Side-chain changes in a minibinder against a Eubacteriales HEPN domain-containing protein

The starting design was an 86-residue minibinder that laid its second and third helices against a mostly helical surface of the target, a HEPN domain-containing protein from Eubacteriales. All structures and binding outcomes described here were computed, not measured.

Target sequence: MNFDQIYYASGQHKEHFLALVNTKKSNESGYYSAYYILTSSKEIWSLAKKHTQLEEIDFDKILGHGLVSSYKSLVLLAQHLFMASDCFDLDRALESWDQPSYSVALQAIKLRWSLSRDSSEDF

Starting binder sequence: SKVQKGLKKVAKRIKRLQKESRAKKKRLKKKGKSIKAMEVNLKVLASVEARTKALAAQPGKDSAEQVEDLADKQWNVNAAAKVVAN

On binder helix 2, V40 and V44 covered the patch formed by target L18, A19 and N22, while K43 paired with target D4. Binder S47, V48 and R51 gathered around target E15, joined by N76 from helix 3. Also on helix 3, W75 rested against target L20 and W45, and the acidic E68, D69 and D72 faced target K42 and K49. Every mutation below was in the binder, and each variant was compared with its parent sequence, the best design up to that point.

The first variant combined K43E and R51M and was predicted to bind more weakly. Both mutations removed a salt bridge from helix 2, K43 with target D4 and R51 with target E15, and R51 had also leaned against target Q12. The variant could not be placed reliably on the target. Glutamate facing aspartate is a plausible problem, but the two effects could not be separated.

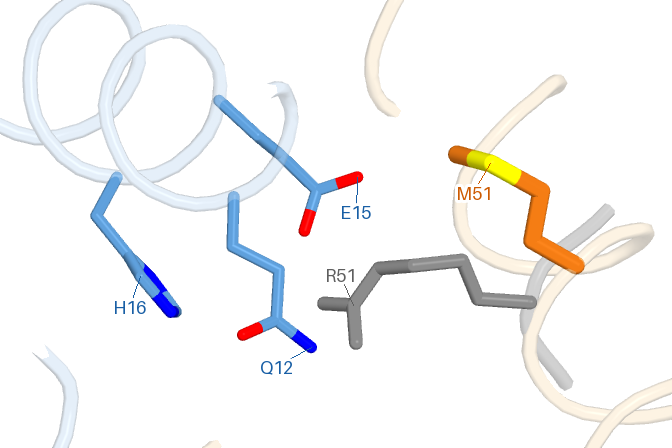
R51M overlaid on the parent's pose, with the old side chain in gray, the new one in orange and target Q12, E15 and H16 in blue. These views use one predicted model apiece and draw its polar contacts as dashes; the description keeps to bonds found in a majority of the models.

V44K with D69Y was expected to reduce affinity. V44 had sat against target L18 and A19, and D69 had paired with target K42. No dependable pose emerged, but putting a charge on a nonpolar patch and removing one beside a lysine could each have been costly.

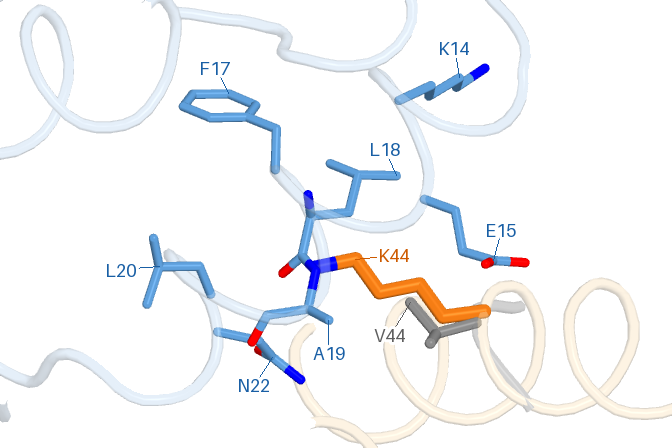
V44K overlaid on the parent's pose, with target L18, A19 and their neighbors.

For S47T, the predicted effect was negative. The serine had fitted against target E15 and hydrogen-bonded to it. Threonine keeps the hydroxyl but adds a methyl group, which may have crowded the site or turned the hydroxyl away, although there was no trustworthy pose to check this against.

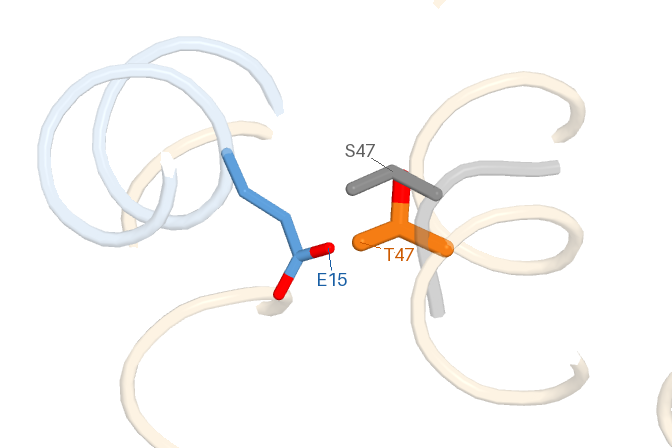
S47T overlaid on the parent's pose beside target E15.

D72N was predicted to diminish binding. The aspartate on helix 3 had formed a salt bridge with target K49. The variant's placement was uncertain, but since asparagine is nearly the same size and neutral, the result suggests that the charge mattered here.

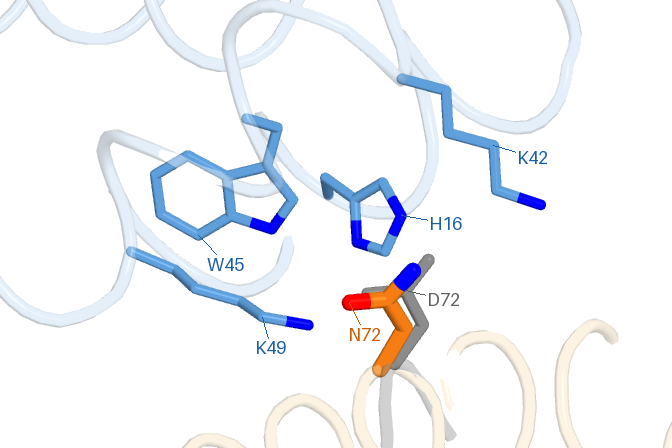
D72N overlaid on the parent's pose among target H16, K42, W45 and K49.

R51E, again made on the starting design, was predicted to boost binding greatly. Arginine had touched target Q12 and formed a salt bridge with target E15. Glutamate instead hydrogen-bonded to target Q12, despite lying near the like charge of target E15. Elsewhere, binder K73 picked up a salt bridge with target E15, and binder D72 also came close to that acid. Perhaps the shorter, hydrogen-bond-accepting side chain suited the glutamine while the lysine offset the clustered negative charge. This variant became the parent sequence.

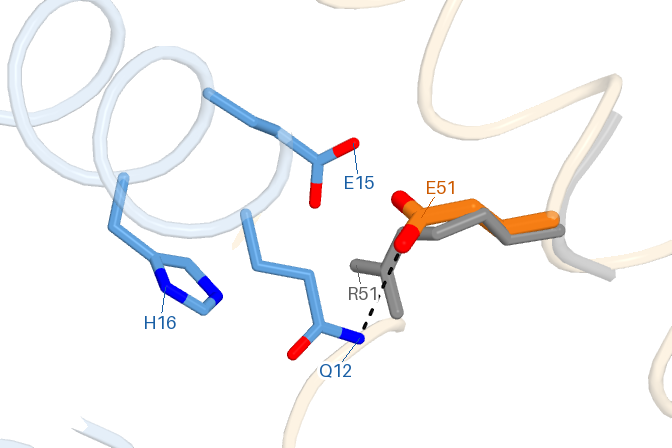
R51E with target Q12, E15 and H16.

The variant carrying V44M and V48A was predicted to bind far more weakly. V44 had contacted target L18 and A19, and V48 had lain against target E15. With no convincing pose for the variant, it remained open whether the longer methionine fitted poorly, the smaller alanine left a gap, or both.

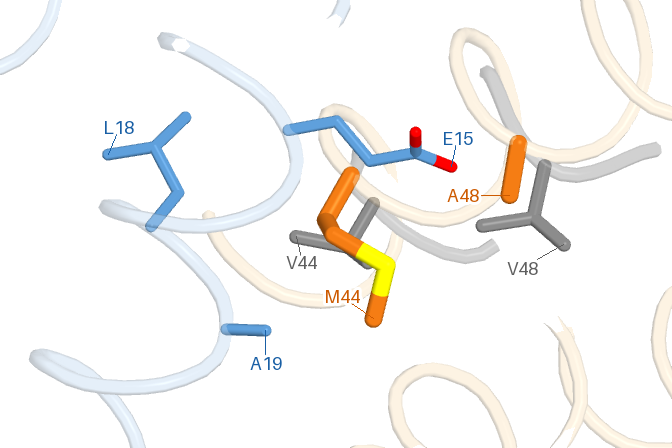
V44M and V48A with target E15, L18 and A19.

K43E together with E68K had a strongly negative predicted effect. These reversals replaced salt bridges to target D4 and K49, respectively, with side chains of the same charge as those partners. Repulsion is a reasonable explanation, though the modelled complex was too uncertain to show it.

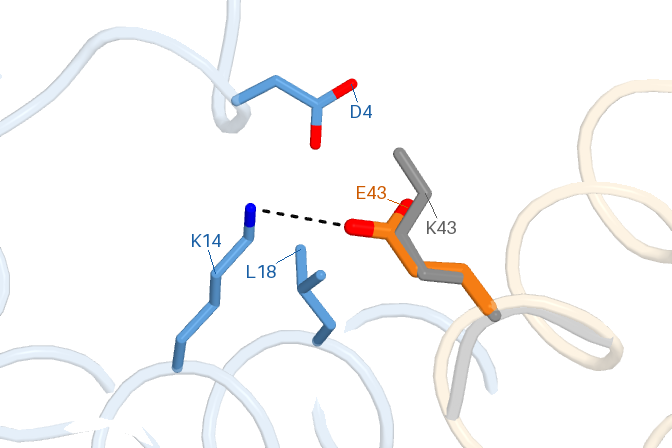
K43E with target D4, K14 and L18.

Pairing D69E with V83H was expected to reduce affinity sharply. D69 had bridged to target K42, while V83, near the end of helix 3, had nestled against target N22 and T23. Glutamate keeps the charge but changes its reach, and histidine is larger and more polar than valine. Either could have spoiled the fit, and no reliable arrangement was found.

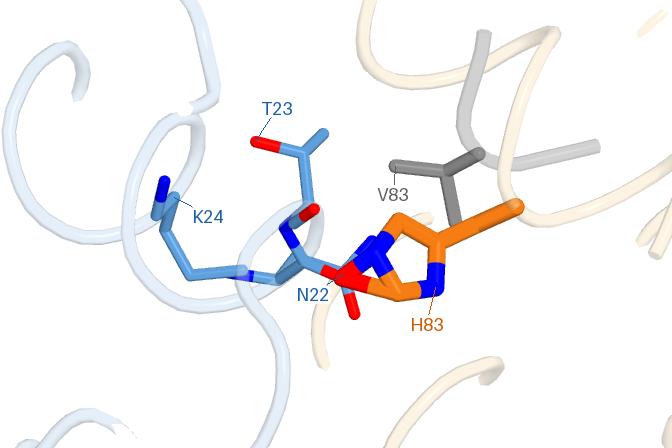
V83H with target N22, T23 and K24.

E68F was predicted to diminish binding severely. The glutamate had paired with target K49, whereas the phenylalanine variant had no well-defined placement. A bulky, uncharged ring was probably a poor substitute for an acid beside this polar, positively charged part of the target.

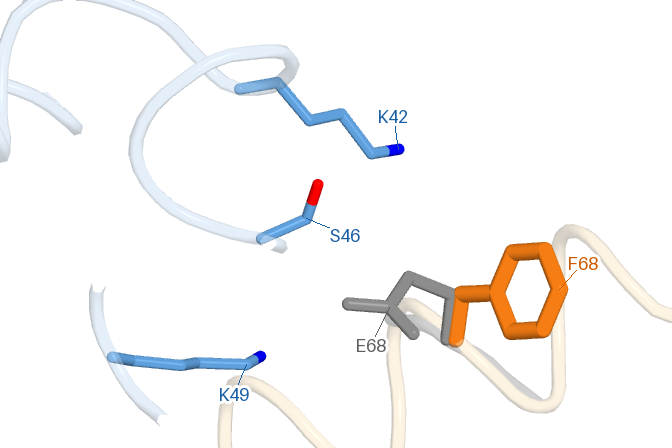
E68F overlaid on the parent's pose near target K42, S46 and K49.

With V40L and E51Q, the design was predicted to bind much more weakly. V40 had sat against target L18 and N22, and E51 had hydrogen-bonded to target Q12. Leucine is still nonpolar and glutamine can still form hydrogen bonds, so the old contacts did not readily explain so large a loss, and new ones could not be assigned.

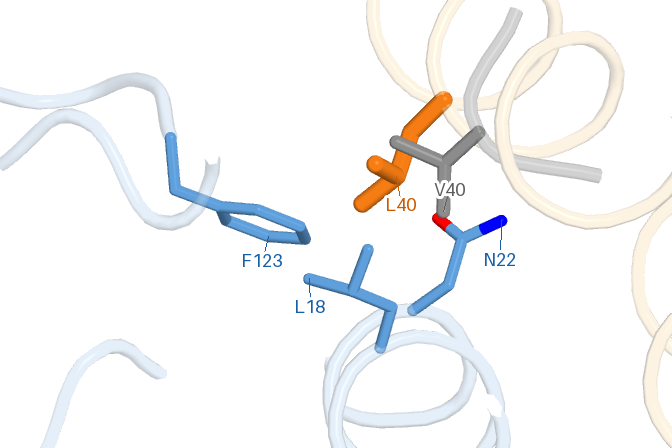
V40L with target L18, N22 and F123.

The predicted effect of D69S was strongly negative. Aspartate had formed a salt bridge with target K42, but serine made no lasting contact with the target. The hydrogen bond between binder E51 and target Q12 disappeared too, suggesting that this charge pair on helix 3 helped position the wider interface.

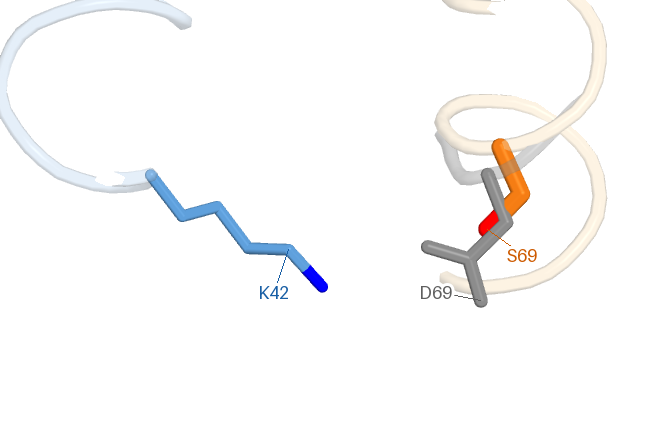
D69S with target K42.

K73I was expected to reduce affinity. The lysine's salt bridge with target E15 was lost, and isoleucine found no consistent partner. Binder A79 gained contact with target A19 and binder D72 was no longer close to target E15, but the hydrogen bonds from E51 to target Q12 and from D72 to target H16 both went. In this background the polar losses apparently outweighed the gains, and the parent sequence still carried only R51E.

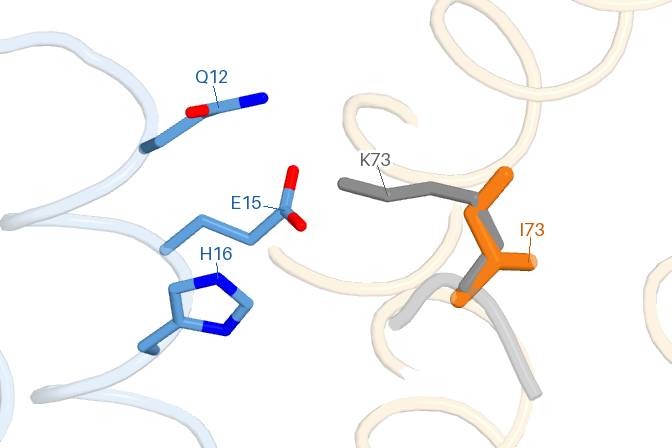
K73I with target Q12, E15 and H16.

K73I combined with N76T was expected to enhance affinity greatly. I73 again had no regular contact with the target, while T76 touched and hydrogen-bonded to target E15, as asparagine had. The backbone of binder V48 gained a hydrogen bond to target E15, and W75 gained contact with target A19. Binder D72 again lost its hydrogen bond to target H16 and its closeness to target E15, but E51 kept its bond to target Q12.

Since this variant differed from the previous one only by N76T, the threonine accounted for the turnaround, at least alongside I73. Its compact side chain may have let both helices settle better around target E15. N76T was not tried alone, so whether it needed the isoleucine is unknown. Both mutations joined R51E in the parent sequence.

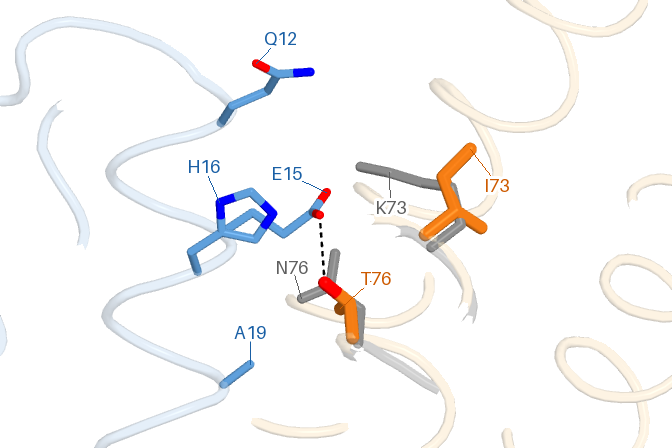
N76T and K73I with target Q12, E15, H16 and A19.

E68D with A79Q left predicted binding about the same. The shorter D68 no longer bridged to target K49, while Q79 lay against target A19, which alanine had only grazed. Contacts from binder D72 to target H16 and from W75 to target A19 were also lost. Gains and losses may have cancelled, or an acid at position 68 may have sufficed without a direct bridge. Neither mutation was kept.

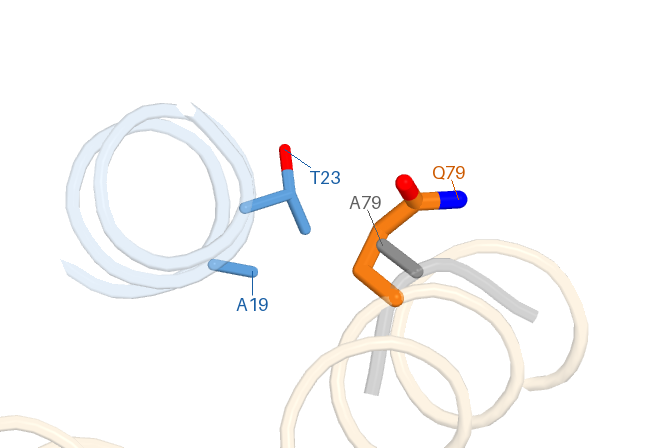
A79Q with target A19 and T23.

V48R plus D72W was predicted to diminish binding drastically. V48 had met target E15 through both close contact and a backbone hydrogen bond, and D72 had touched target H16 while pairing with target K49. No credible pose was obtained. Both replacements were much larger, so crowding may have compounded the loss of the salt bridge.

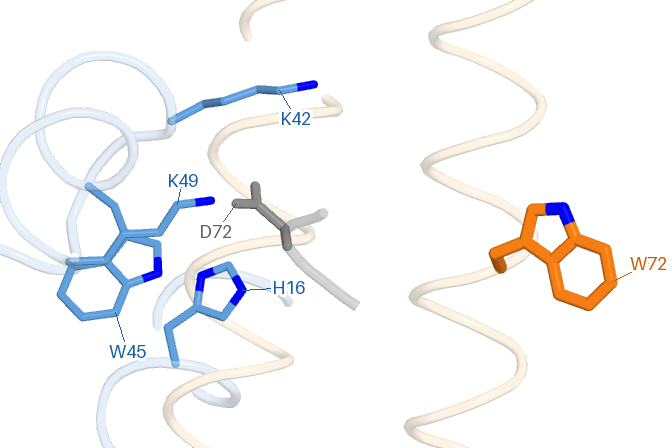
D72W overlaid on the parent's pose among target H16, K42, W45 and K49.

V84I was expected to leave affinity essentially unchanged. Neither side chain engaged the target consistently from this spot near the end of helix 3, which probably explains the tolerance. A hydrogen bond appeared between binder N41 and target N22 without evident benefit, and the parent sequence was retained.

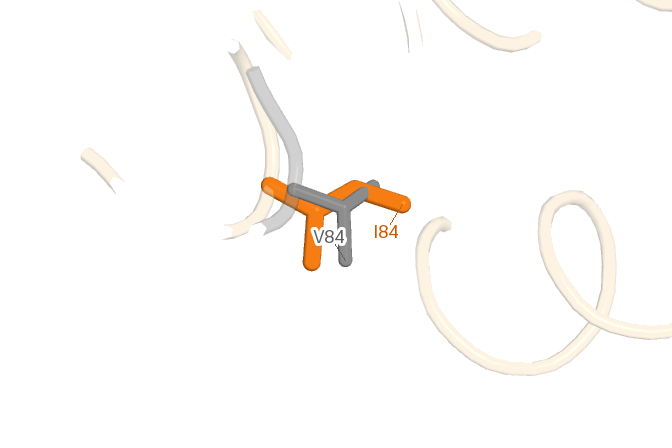
V84I, with no target residue near enough to be drawn.

The V44Y variant was predicted to bind far more weakly. Valine had fitted against target L18 and A19, and with tyrosine the binder could not be positioned with any certainty. The ring was probably too large for the space. This agrees with the lysine and methionine variants at this position, although each of those carried a second mutation.

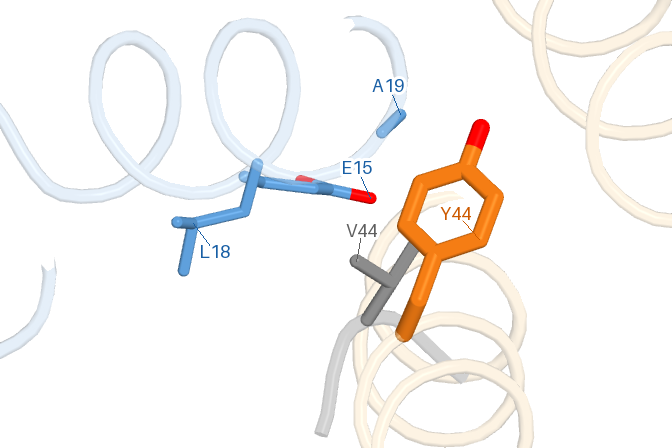
V44Y with target E15, L18 and A19.

The best design overall carried R51E, K73I and N76T. It was predicted to bind far more tightly than the starting design, and its interface was modelled with confidence.

Final binder sequence: SKVQKGLKKVAKRIKRLQKESRAKKKRLKKKGKSIKAMEVNLKVLASVEAETKALAAQPGKDSAEQVEDLADIQWTVNAAAKVVAN

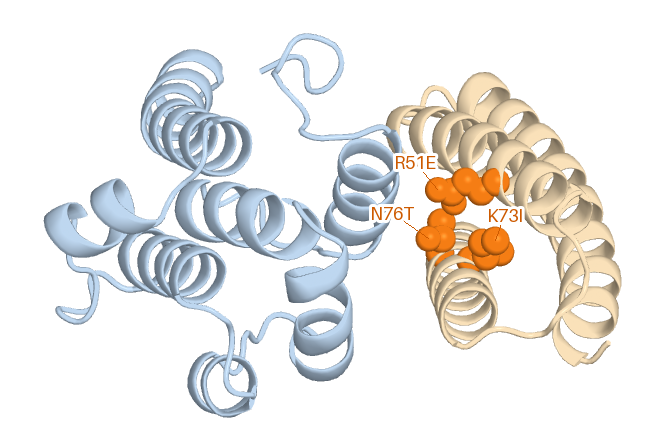
The whole final complex, with the target in pale blue, the binder in pale orange and the side chains that differ from the start as orange spheres.

For this target, the predictions favored compact side chains around target E15, namely serine at binder position 47, valine at 48 and threonine at 76. Isoleucine at 73 was favored only in company with that threonine. At binder position 51, a glutamate hydrogen-bonded to target Q12 was preferred to an arginine bridged to target E15, so the nearest opposite charge was not necessarily the best partner. The nonpolar contacts came from binder V40 and V44 on target L18, A19 and N22, from V83 on target N22 and T23, and from W75, which was never varied, on target A19, L20, W45 and K49.

The predictions also favored acids at binder positions 68, 69 and 72, facing target K42 and K49, with a single mutation supporting each. Keeping binder K43 opposite target D4 was supported only by double mutations. The clearest things to avoid were neutralizing those acids, placing a bulky ring at position 44 or 68, and adding even a methyl group at position 47.